# Designing a minibinder against the putative phosphinothricin acetyltransferase YwnH

The target is the putative phosphinothricin acetyltransferase YwnH from Pseudomonadota.

Target sequence: MVSSLKLASKNVTSPLNQHSIRLAQPSDLPDIVNIYNQSIAGKASTADLESVTIADRQDWFDEHLTRPNRPIYVVTNTQGSIMAWGSFSDVKNRIAYHISSEISIYVAAQFQGLGLGSLLLQWMLSQAPQLGIQNILALIFGHNKPSLALFQKFGFELWGRFPKVCDMQGFTADLVILGKAL

Starting binder: MLTPQEIAELLAKAVENGDEEAIEEIAEYMRENDVDFVEDVTDDAVHYSIFLGDGRFAAVSYELEEEQ

Co-folded model of the target and the binder:
């Protein structure tokens, strides 16, 4: 088996697809906002209930760009389109919490079902230690079964649950805190 | 040792040819040799993402047989 794979490798041509994960750049903000807004209608992934504008997110974005230990990553396809993005954010704005980070992952609707959430999560877990992150928290609504399953697949465990803390305009949502120590 | 790019091309060719045995052999090779990859299985597809270095990755997917 190994010898047949080695022999076949001599016939390998150029890569089929060259996709990438990279740090967000200033020009990415419109796509990041658009992808975020796609998640609002489902009431599963964000506490924002109305679309946000680029201006609403400019200060948030600029702060991430100036903090190397709280990056935003984007996943781009071979044509340069942003398919997904993820961020590390402060758990709490107090210096003692600097070893812990919240993680968020958003996949553009047209690129869902392609395994991009798993891909980006594995990348971010691999990057976290060199960012000084020792603990990662994923704050997920209790009814968001796909997101809960994604993080649990990567070894996140239940660290807390806040019952009925979020008014989603028609139901109340539980907040689940999944955590992973690195 | 095959490079991640060579593995991705072999996997893509196996998928193109519908060669299920080759697909499984390549997947097992990746597991046994600690290749940096992600496998994501859905109801209707299998997605492989193989890290190539410097944040680059190759994506190879195939559909599972239809129910009907």
């Amino acid at each position: 088996m190994v010898s047949s794979l080695k022999l076949a490798s001599k016939n390998v041509t150029s890569p089929l697809n060259q996709h990438s994960i990279r740090l967000a750049q200033p020009s990415d903000l419109p796509d990041i906002v658009n992808i975020y807004n796609q998640s609002i209608a489902g009431k599963a992934s964000t506490a924002d209930l109305e679309s946000v504008t680029i201006a609403d997110r400019q200060d948030w974005f600029d702060e991430h760009l100036t903090r190397p230990n709280r990056p935003i990553y984007v996943v781009t396809n071979t044509q340069g389109s942003i398919m997904a993005w993820g961020s590390f954010s402060d758990v709490k704005n107090r210096i003692a919490y600097h070893i812990s980070s919240e993680i968020s992952i958003y996949v553009a609707a047209q690129f869902q079902g392609l395994g991009l959430g798993s891909l980006l999560l594995q990348w971010m877990l691999s990057q976290a230690p060199q960012l000084g992150i020792q603990n990662i928290l994923a704050l997920i609504f209790g009814h968001n079964k796909p997101s809960l399953a994604l993080f649990q697949k990567f070894g996140f465990e239940l660290w807390g649950r806040f019952p009925k803390v979020c008014d989603m305009q028609g139901f109340t949502a539980d907040l689940v805190i999944l955590g992973k120590a690195l | 040792m095959l490079t991640p790019q060579e593995i991705a091309e072999l996997l893509a060719k196996a998928v193109e040819n519908g060669d299920e045995e080759a697909i499984e052999e390549i997947a097992e090779y990746m597991r046994e040799n600690d290749v940096d990859f992600v496998e994501d299985v859905t109801d209707d597809a299998v997605h492989y993402s193989i890290f190539l270095g410097d944040g680059r990755f190759a994506a190879v997917s195939y559909e599972l047989e239809e129910e009907q």

All structures and outcomes here are computed by a structural model, so they are plausible predictions that no measurement has verified.

## 1. Position 63

With serine in place of the binder's Glu63, predicted affinity is essentially unchanged. Neither side chain makes steady contact with the target from this spot on the third strand, so the lost charge seems to matter little. The starting design remains the parent.

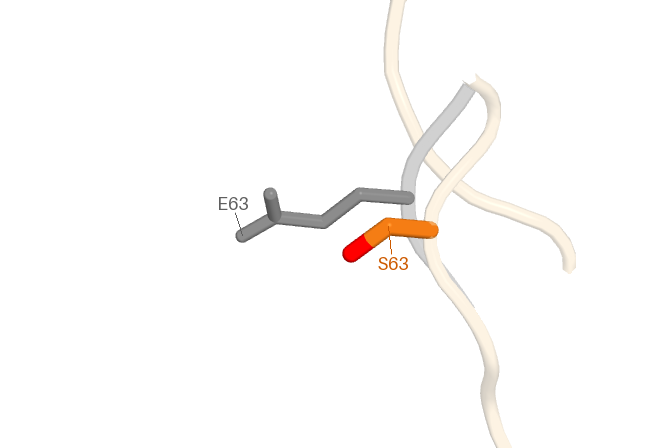
Serine in place of Glu63, with the old side chain gray and the new one orange; target residues, blue in close-ups, are too distant to appear. Dashes in these pictures mark polar contacts in a single prediction; the text follows the consensus of the predictions, so the two can differ.

## 2. Positions 26, 37 and 38

This candidate puts aspartate in place of Ile26, tryptophan in place of Phe37 and asparagine in place of Val38. Predicted affinity decreases.

Position 26, in the second helix, is away from the target, and position 37 keeps its backbone hydrogen bond to target Gln122. Asn38 rests against target Ser118 and Gln122 as valine did, and now hydrogen-bonds to both. The binder's Asp40 loses its own bond to Ser118, though Glu63 and Glu65 gain bonds near the target's N-terminus. Asparagine may be competing for Ser118, or Asp26 may destabilize the fold. None of the mutations is kept.

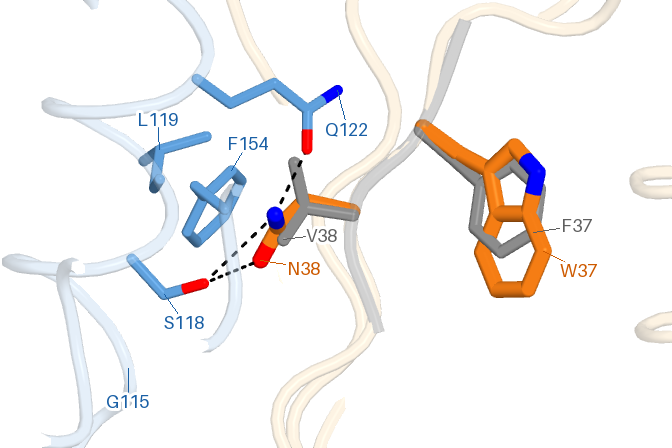
Asparagine in place of Val38 and tryptophan in place of Phe37, near target Ser118, Leu119 and Gln122, with the old binder laid onto the new pose.

## 3. Positions 5, 42 and 49

Asparagine in place of Gln5, serine in place of Thr42 and valine in place of Ser49 are together predicted to diminish binding sharply. The model cannot place this binder with confidence, leaving no new contacts to read. In the parent, Gln5 has no steady partner, Thr42 grazes target Gly113, and Ser49, on the second strand, sits against target Leu119. Valine looks like a natural neighbor for leucine, but its share in the result is unknown. The parent stays.

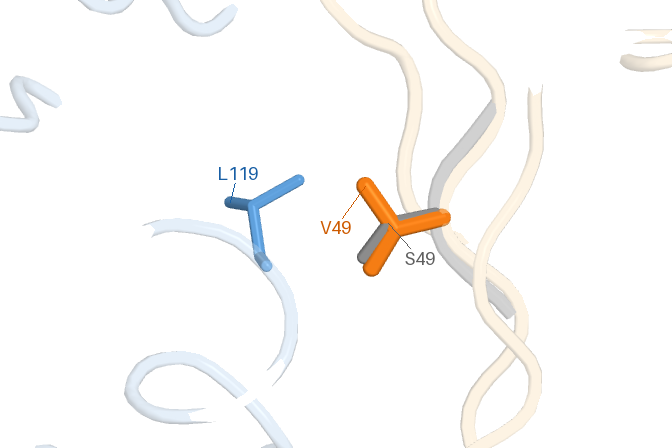
Valine in place of Ser49 beside target Leu119, with the variant laid onto the parent's pose.

## 4. Positions 9, 25 and 38

Next come lysine in place of Glu9, leucine in place of Glu25 and serine in place of Val38. The predicted effect is negative.

Position 9 still only brushes target Leu16, and position 25 stays clear. Ser38 touches target Leu119 but gives up valine's packing on Ser118 and Gln122, and the binder's Asp36 and Phe51 also lose Gln122. Both polar replacements for Val38 appear in candidates that are set aside, hinting that this helix face prefers a nonpolar partner, although neither was tested alone.

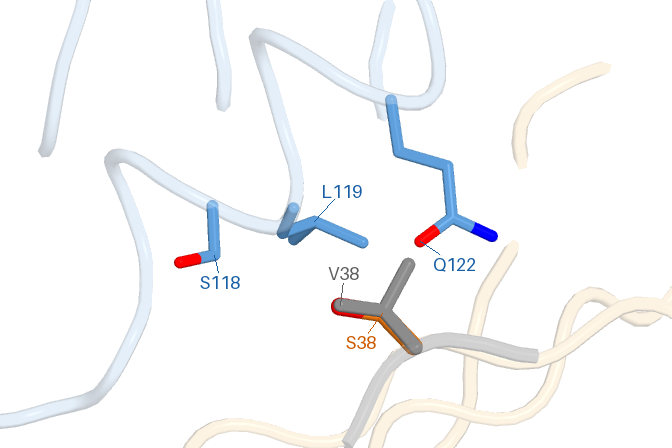
Serine in place of Val38 near target Ser118, Leu119 and Gln122, with the old binder laid onto the new pose.

## 5. Positions 5, 51 and 59

Predicted affinity falls with tyrosine in place of Gln5, tyrosine in place of Phe51 and leucine in place of Ala59.

The pose shifts. Tyr5 reaches target Leu16, while Leu59 pairs its backbone with target Asn17 and leans on His19. However, Tyr51 retains only Trp123 from the target patch of Leu119, Gln122 and Trp123 that phenylalanine covered. The binder's Phe57 also trades packing on His19 and Ser20 for Trp123. The added bulk may displace the binder's sheet, and the mutations are dropped.

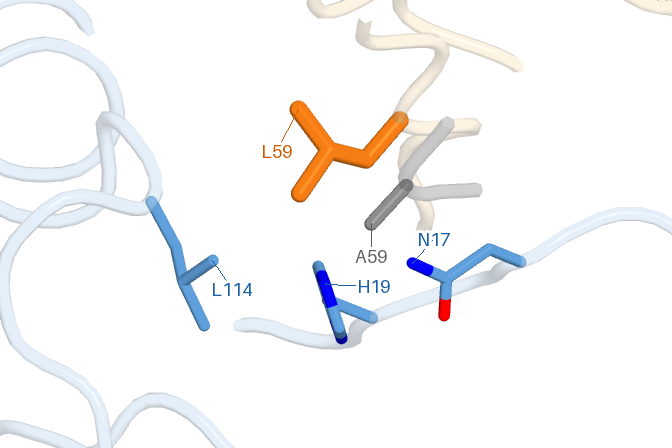
Leucine in place of Ala59, with target Asn17, His19 and Leu114.

## 6. Position 9

Threonine in place of Glu9 leaves predicted affinity about level. Both residues just skim target Leu16 from the binder's first helix, which suggests that glutamate's charge contributes little there. Glu9 is retained.

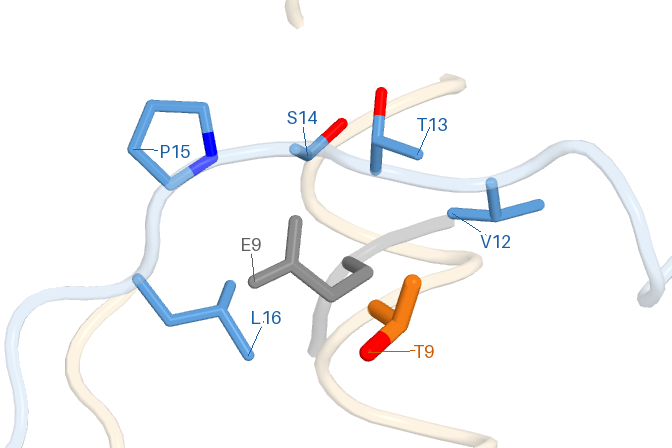
Threonine in place of Glu9, with target residues Val12 through Leu16.

## 7. Positions 9, 55 and 56

With isoleucine in place of Glu9, tyrosine in place of Gly55 and threonine in place of Arg56, predicted affinity falls steeply. No reliable complex emerges.

In the parent, Glu9 and Arg56 touch the target only lightly, whereas Gly55, in the loop before the third strand, forms a backbone hydrogen bond with target Ile21. Glycine can adopt backbone angles that tyrosine resists, making that mutation the likeliest suspect, though it is not isolated. The parent is unchanged.

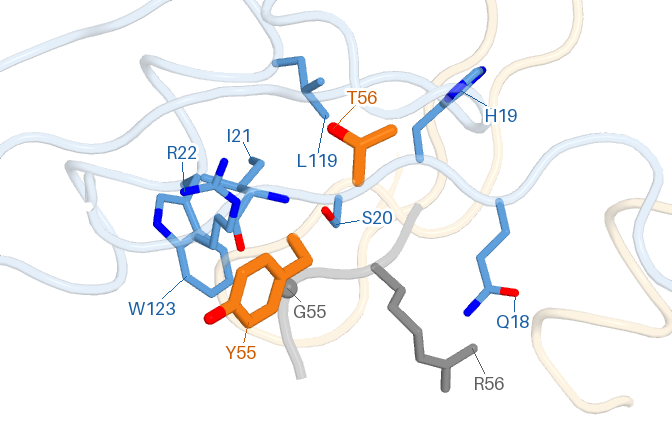
Tyrosine in place of Gly55 and threonine in place of Arg56, near target Gln18 through Arg22, with the variant laid onto the parent's pose.

## 8. Positions 5, 9 and 10

The first helix receives isoleucine in place of Gln5, leucine in place of Glu9 and tryptophan in place of Leu10. Predicted affinity decreases. Leu9 now settles against target Leu16, Ile5 grazes Leu16 and Gln18, and Trp10 finds no target partner. These contacts do not explain the decline, and the candidate is discarded.

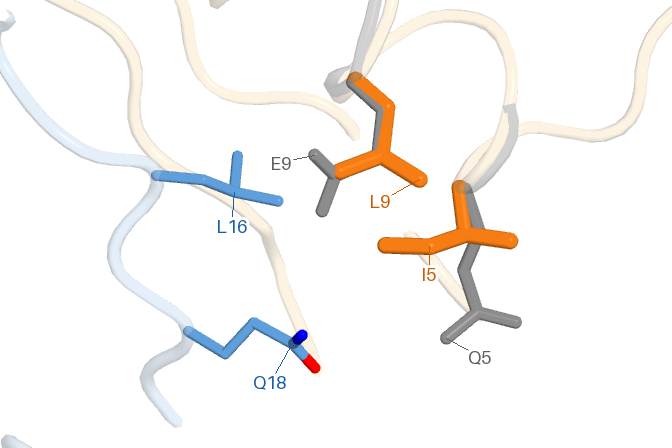
Leucine in place of Glu9 and isoleucine in place of Gln5, near target Leu16 and Gln18, with the old binder laid onto the new pose.

## 9. Position 2

The predicted effect of threonine in place of Leu2 is neutral. This residue lies in the binder's N-terminal loop, with no lasting target contact in either form, so Leu2 stays.

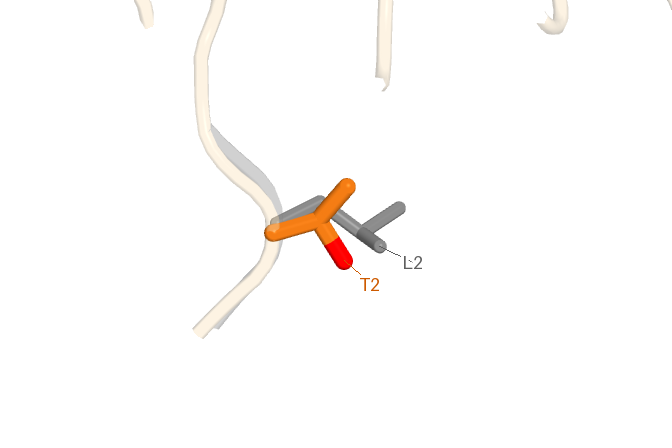
Threonine in place of Leu2, with the old binder laid onto the new pose and no target residue close enough to draw.

## 10. Position 40

Glutamate in place of Asp40 is predicted to boost binding. From the first strand, aspartate packs on target Gly115, hydrogen-bonds to Ser118 and forms a salt bridge with Lys153. Glutamate keeps the Gly115 contact and the salt bridge, gives up the Ser118 bond and adds packing on Leu114. Its extra methylene plausibly covers more nonpolar surface while the charge still reaches the lysine. This candidate becomes the parent.

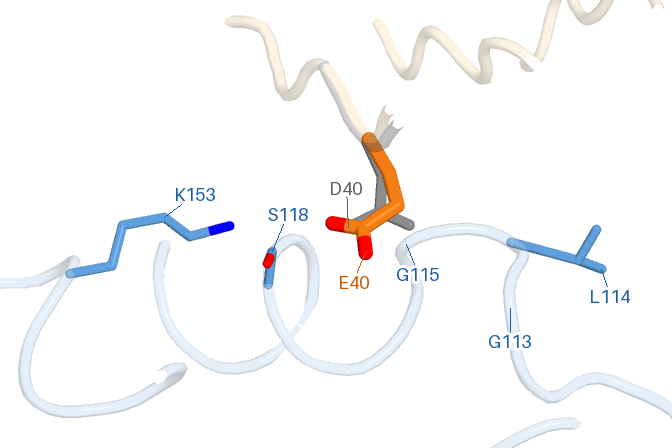
Glutamate in place of Asp40, with target Leu114, Gly115, Ser118 and Lys153, and the old binder laid onto the new pose.

## 11. Positions 18, 40 and 63

Combining arginine in place of Gly18, aspartate in place of Glu40 and serine in place of Glu63 is predicted to diminish binding.

Loop residue Gly18 scarcely reaches target Leu7, whereas arginine lies along Leu7, Ser9 and Asn11 and hydrogen-bonds to the Ala8 backbone. Position 63 keeps the backbone bond to Ala8 that it has in this parent. Asp40 regains Ser118 but lets go of Leu114, reversing the previous gain, which probably accounts for some of the decline. The Glu40 parent stands.

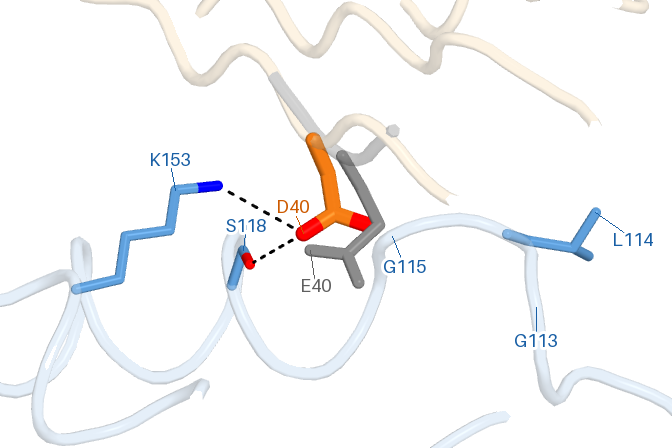
Aspartate in place of Glu40, with target Leu114, Gly115, Ser118 and Lys153.

## 12. Positions 12, 16 and 60

For methionine in place of Ala12, methionine in place of Glu16 and tyrosine in place of Val60, the predicted effect is negative. Both methionines, on the first helix, only brush the target around Val12. Tyr60, on the third strand, packs on target Leu16, which valine merely grazed. The contacts offer no clear cause, but as in candidates 5 and 8, more packing on Leu16 comes without a net benefit. Nothing is carried forward.

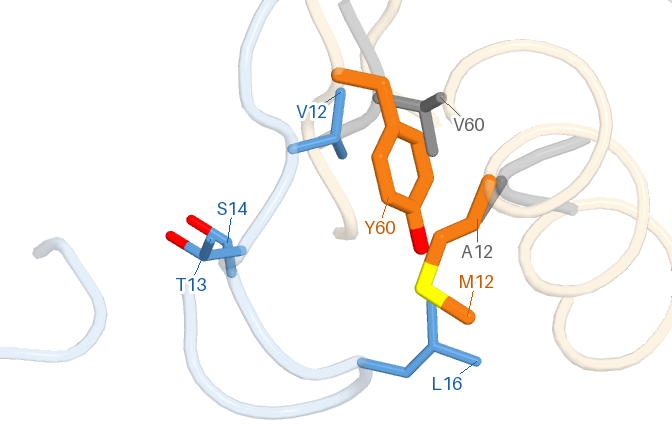
Tyrosine in place of Val60 and methionine in place of Ala12, near target Val12, Thr13, Ser14 and Leu16.

## 13. Positions 18, 40 and 49

With arginine in place of Gly18, aspartate in place of Glu40 and aspartate in place of Ser49, predicted affinity rises.

Arg18 hydrogen-bonds to the backbone of target Leu7 and Ala8, and Asp40 again exchanges Leu114 for Ser118 while holding Lys153. Ser49 hardly touches target Leu119 in this parent, but aspartate packs on it and hydrogen-bonds to target His19. Nearby, the binder's His47 gains target Gly113 and Gly115, and Phe57 gains Trp123. Phe51 loses Leu119 and Gln122, and Asp36 loses its Gln122 bond.

Candidate 11 shares the first two mutations, and its Ser63 was neutral in the starting design. That points to Asp49 as the likely source of the gain, with its carboxylate well suited to accept a hydrogen bond from histidine. All three mutations enter the new parent.

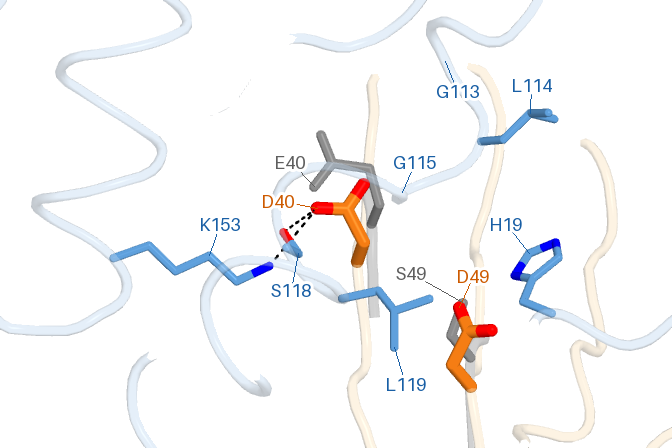
Aspartate in place of both Glu40 and Ser49, with target His19, Ser118, Leu119 and Lys153.

## 14. Position 61

Predicted affinity increases with glycine in place of Ser61. On the third strand, serine makes a backbone hydrogen bond with target Pro15, while glycine only just touches that residue. The binder's Glu67 also loses packing on target Ser4. The contacts do not account for the gain, although a more flexible strand might follow the target's loop with less strain. Gly61 is carried forward.

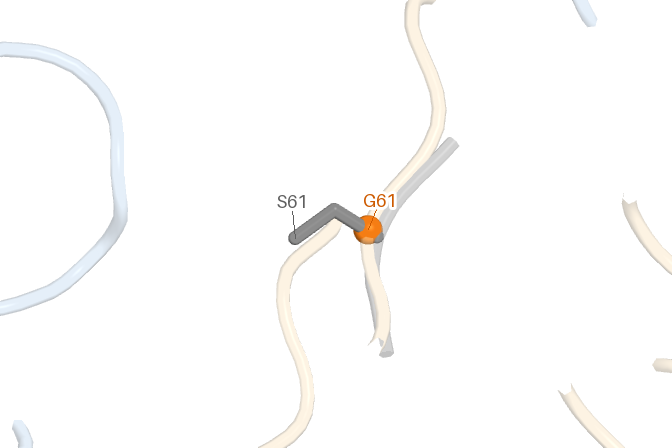
Glycine in place of Ser61, with no target residue close enough to draw.

## 15. Position 20

Leucine in place of Glu20 makes no appreciable difference to predicted affinity. From the second helix, glutamate packs on target Leu7 and hydrogen-bonds to its backbone, and leucine does neither. Those contacts appear dispensable, but with nothing gained, Glu20 stays.

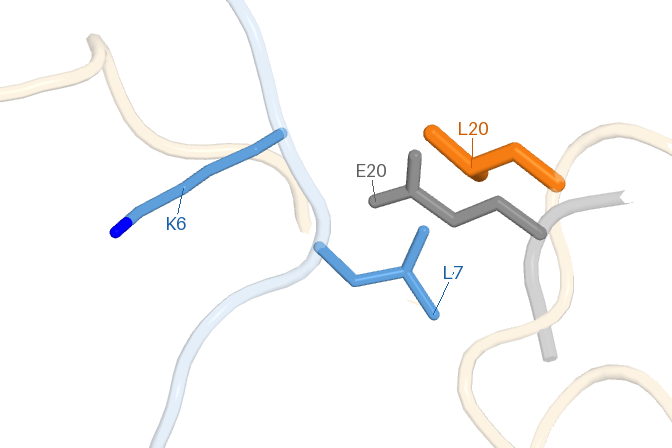
Leucine in place of Glu20, near target Lys6 and Leu7.

## 16. Position 57

Arginine in place of Phe57 has a strongly negative predicted effect, and the model no longer settles on a binding pose. Phe57, on the third strand, pairs its backbone with target His19 and sets its ring against Ile21, Leu119 and Trp123. Arginine would probably have to bury a charge in that hydrophobic patch. Because this mutation is tested alone, it is good evidence that Phe57 is an anchor, and the parent keeps it.

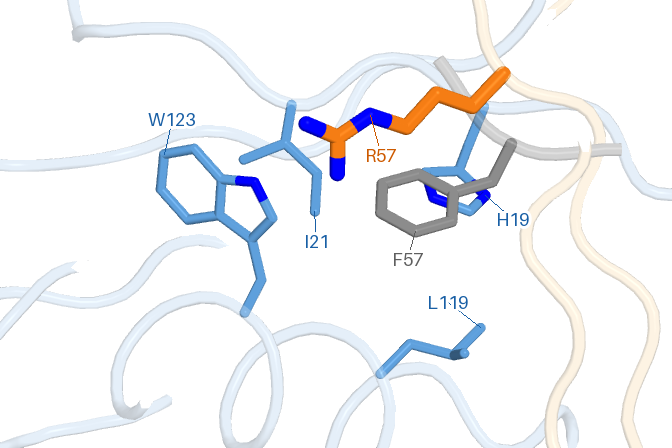
Arginine in place of Phe57, with target His19, Ile21, Leu119 and Trp123.

## What the predictions favor

The best design is candidate 14, with a confidently modelled interface and much higher predicted affinity than the start. It has arginine in place of Gly18, aspartate in place of Ser49 and glycine in place of Ser61, while position 40 is back to aspartate.

Final binder: MLTPQEIAELLAKAVENRDEEAIEEIAEYMRENDVDFVEDVTDDAVHYDIFLGDGRFAAVGYELEEEQ

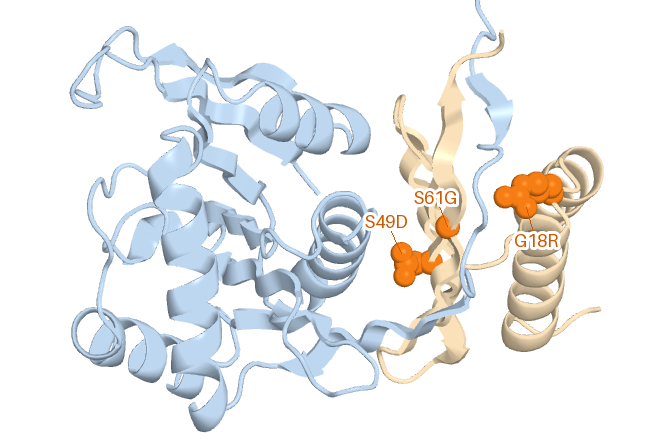
The final complex, with the target pale blue, the binder pale orange and side chains that differ from the start as orange spheres.

The predictions favor a binder that pairs its backbone with the target's N-terminal stretch. Binder Gly55, Phe57 and Ala59 follow target Ile21, His19 and Asn17, while Glu63, Glu65 and Glu67 follow Ala8, Lys6 and Ser4. Glycine is preferred to serine at position 61, between these segments.

Among side chains, the model favors the aromatic Phe57 against the target's hydrophobic patch, and aspartate at 49 toward target His19. Position 40 suits an acid facing target Lys153: glutamate does better in the starting background and is untested alongside Asp49. Val38 covers the target helix at Ser118, Leu119 and Gln122, and His47 holds the Gly113 loop. Arg18 adds a bond to the target's backbone, though its own benefit is unproven.

The clearest thing to avoid is arginine, and probably any charge, at position 57. Evidence from combined mutations also argues, less firmly, against bulk at 55, polar residues at 38, valine at 49 and larger hydrophobic residues around target Leu16.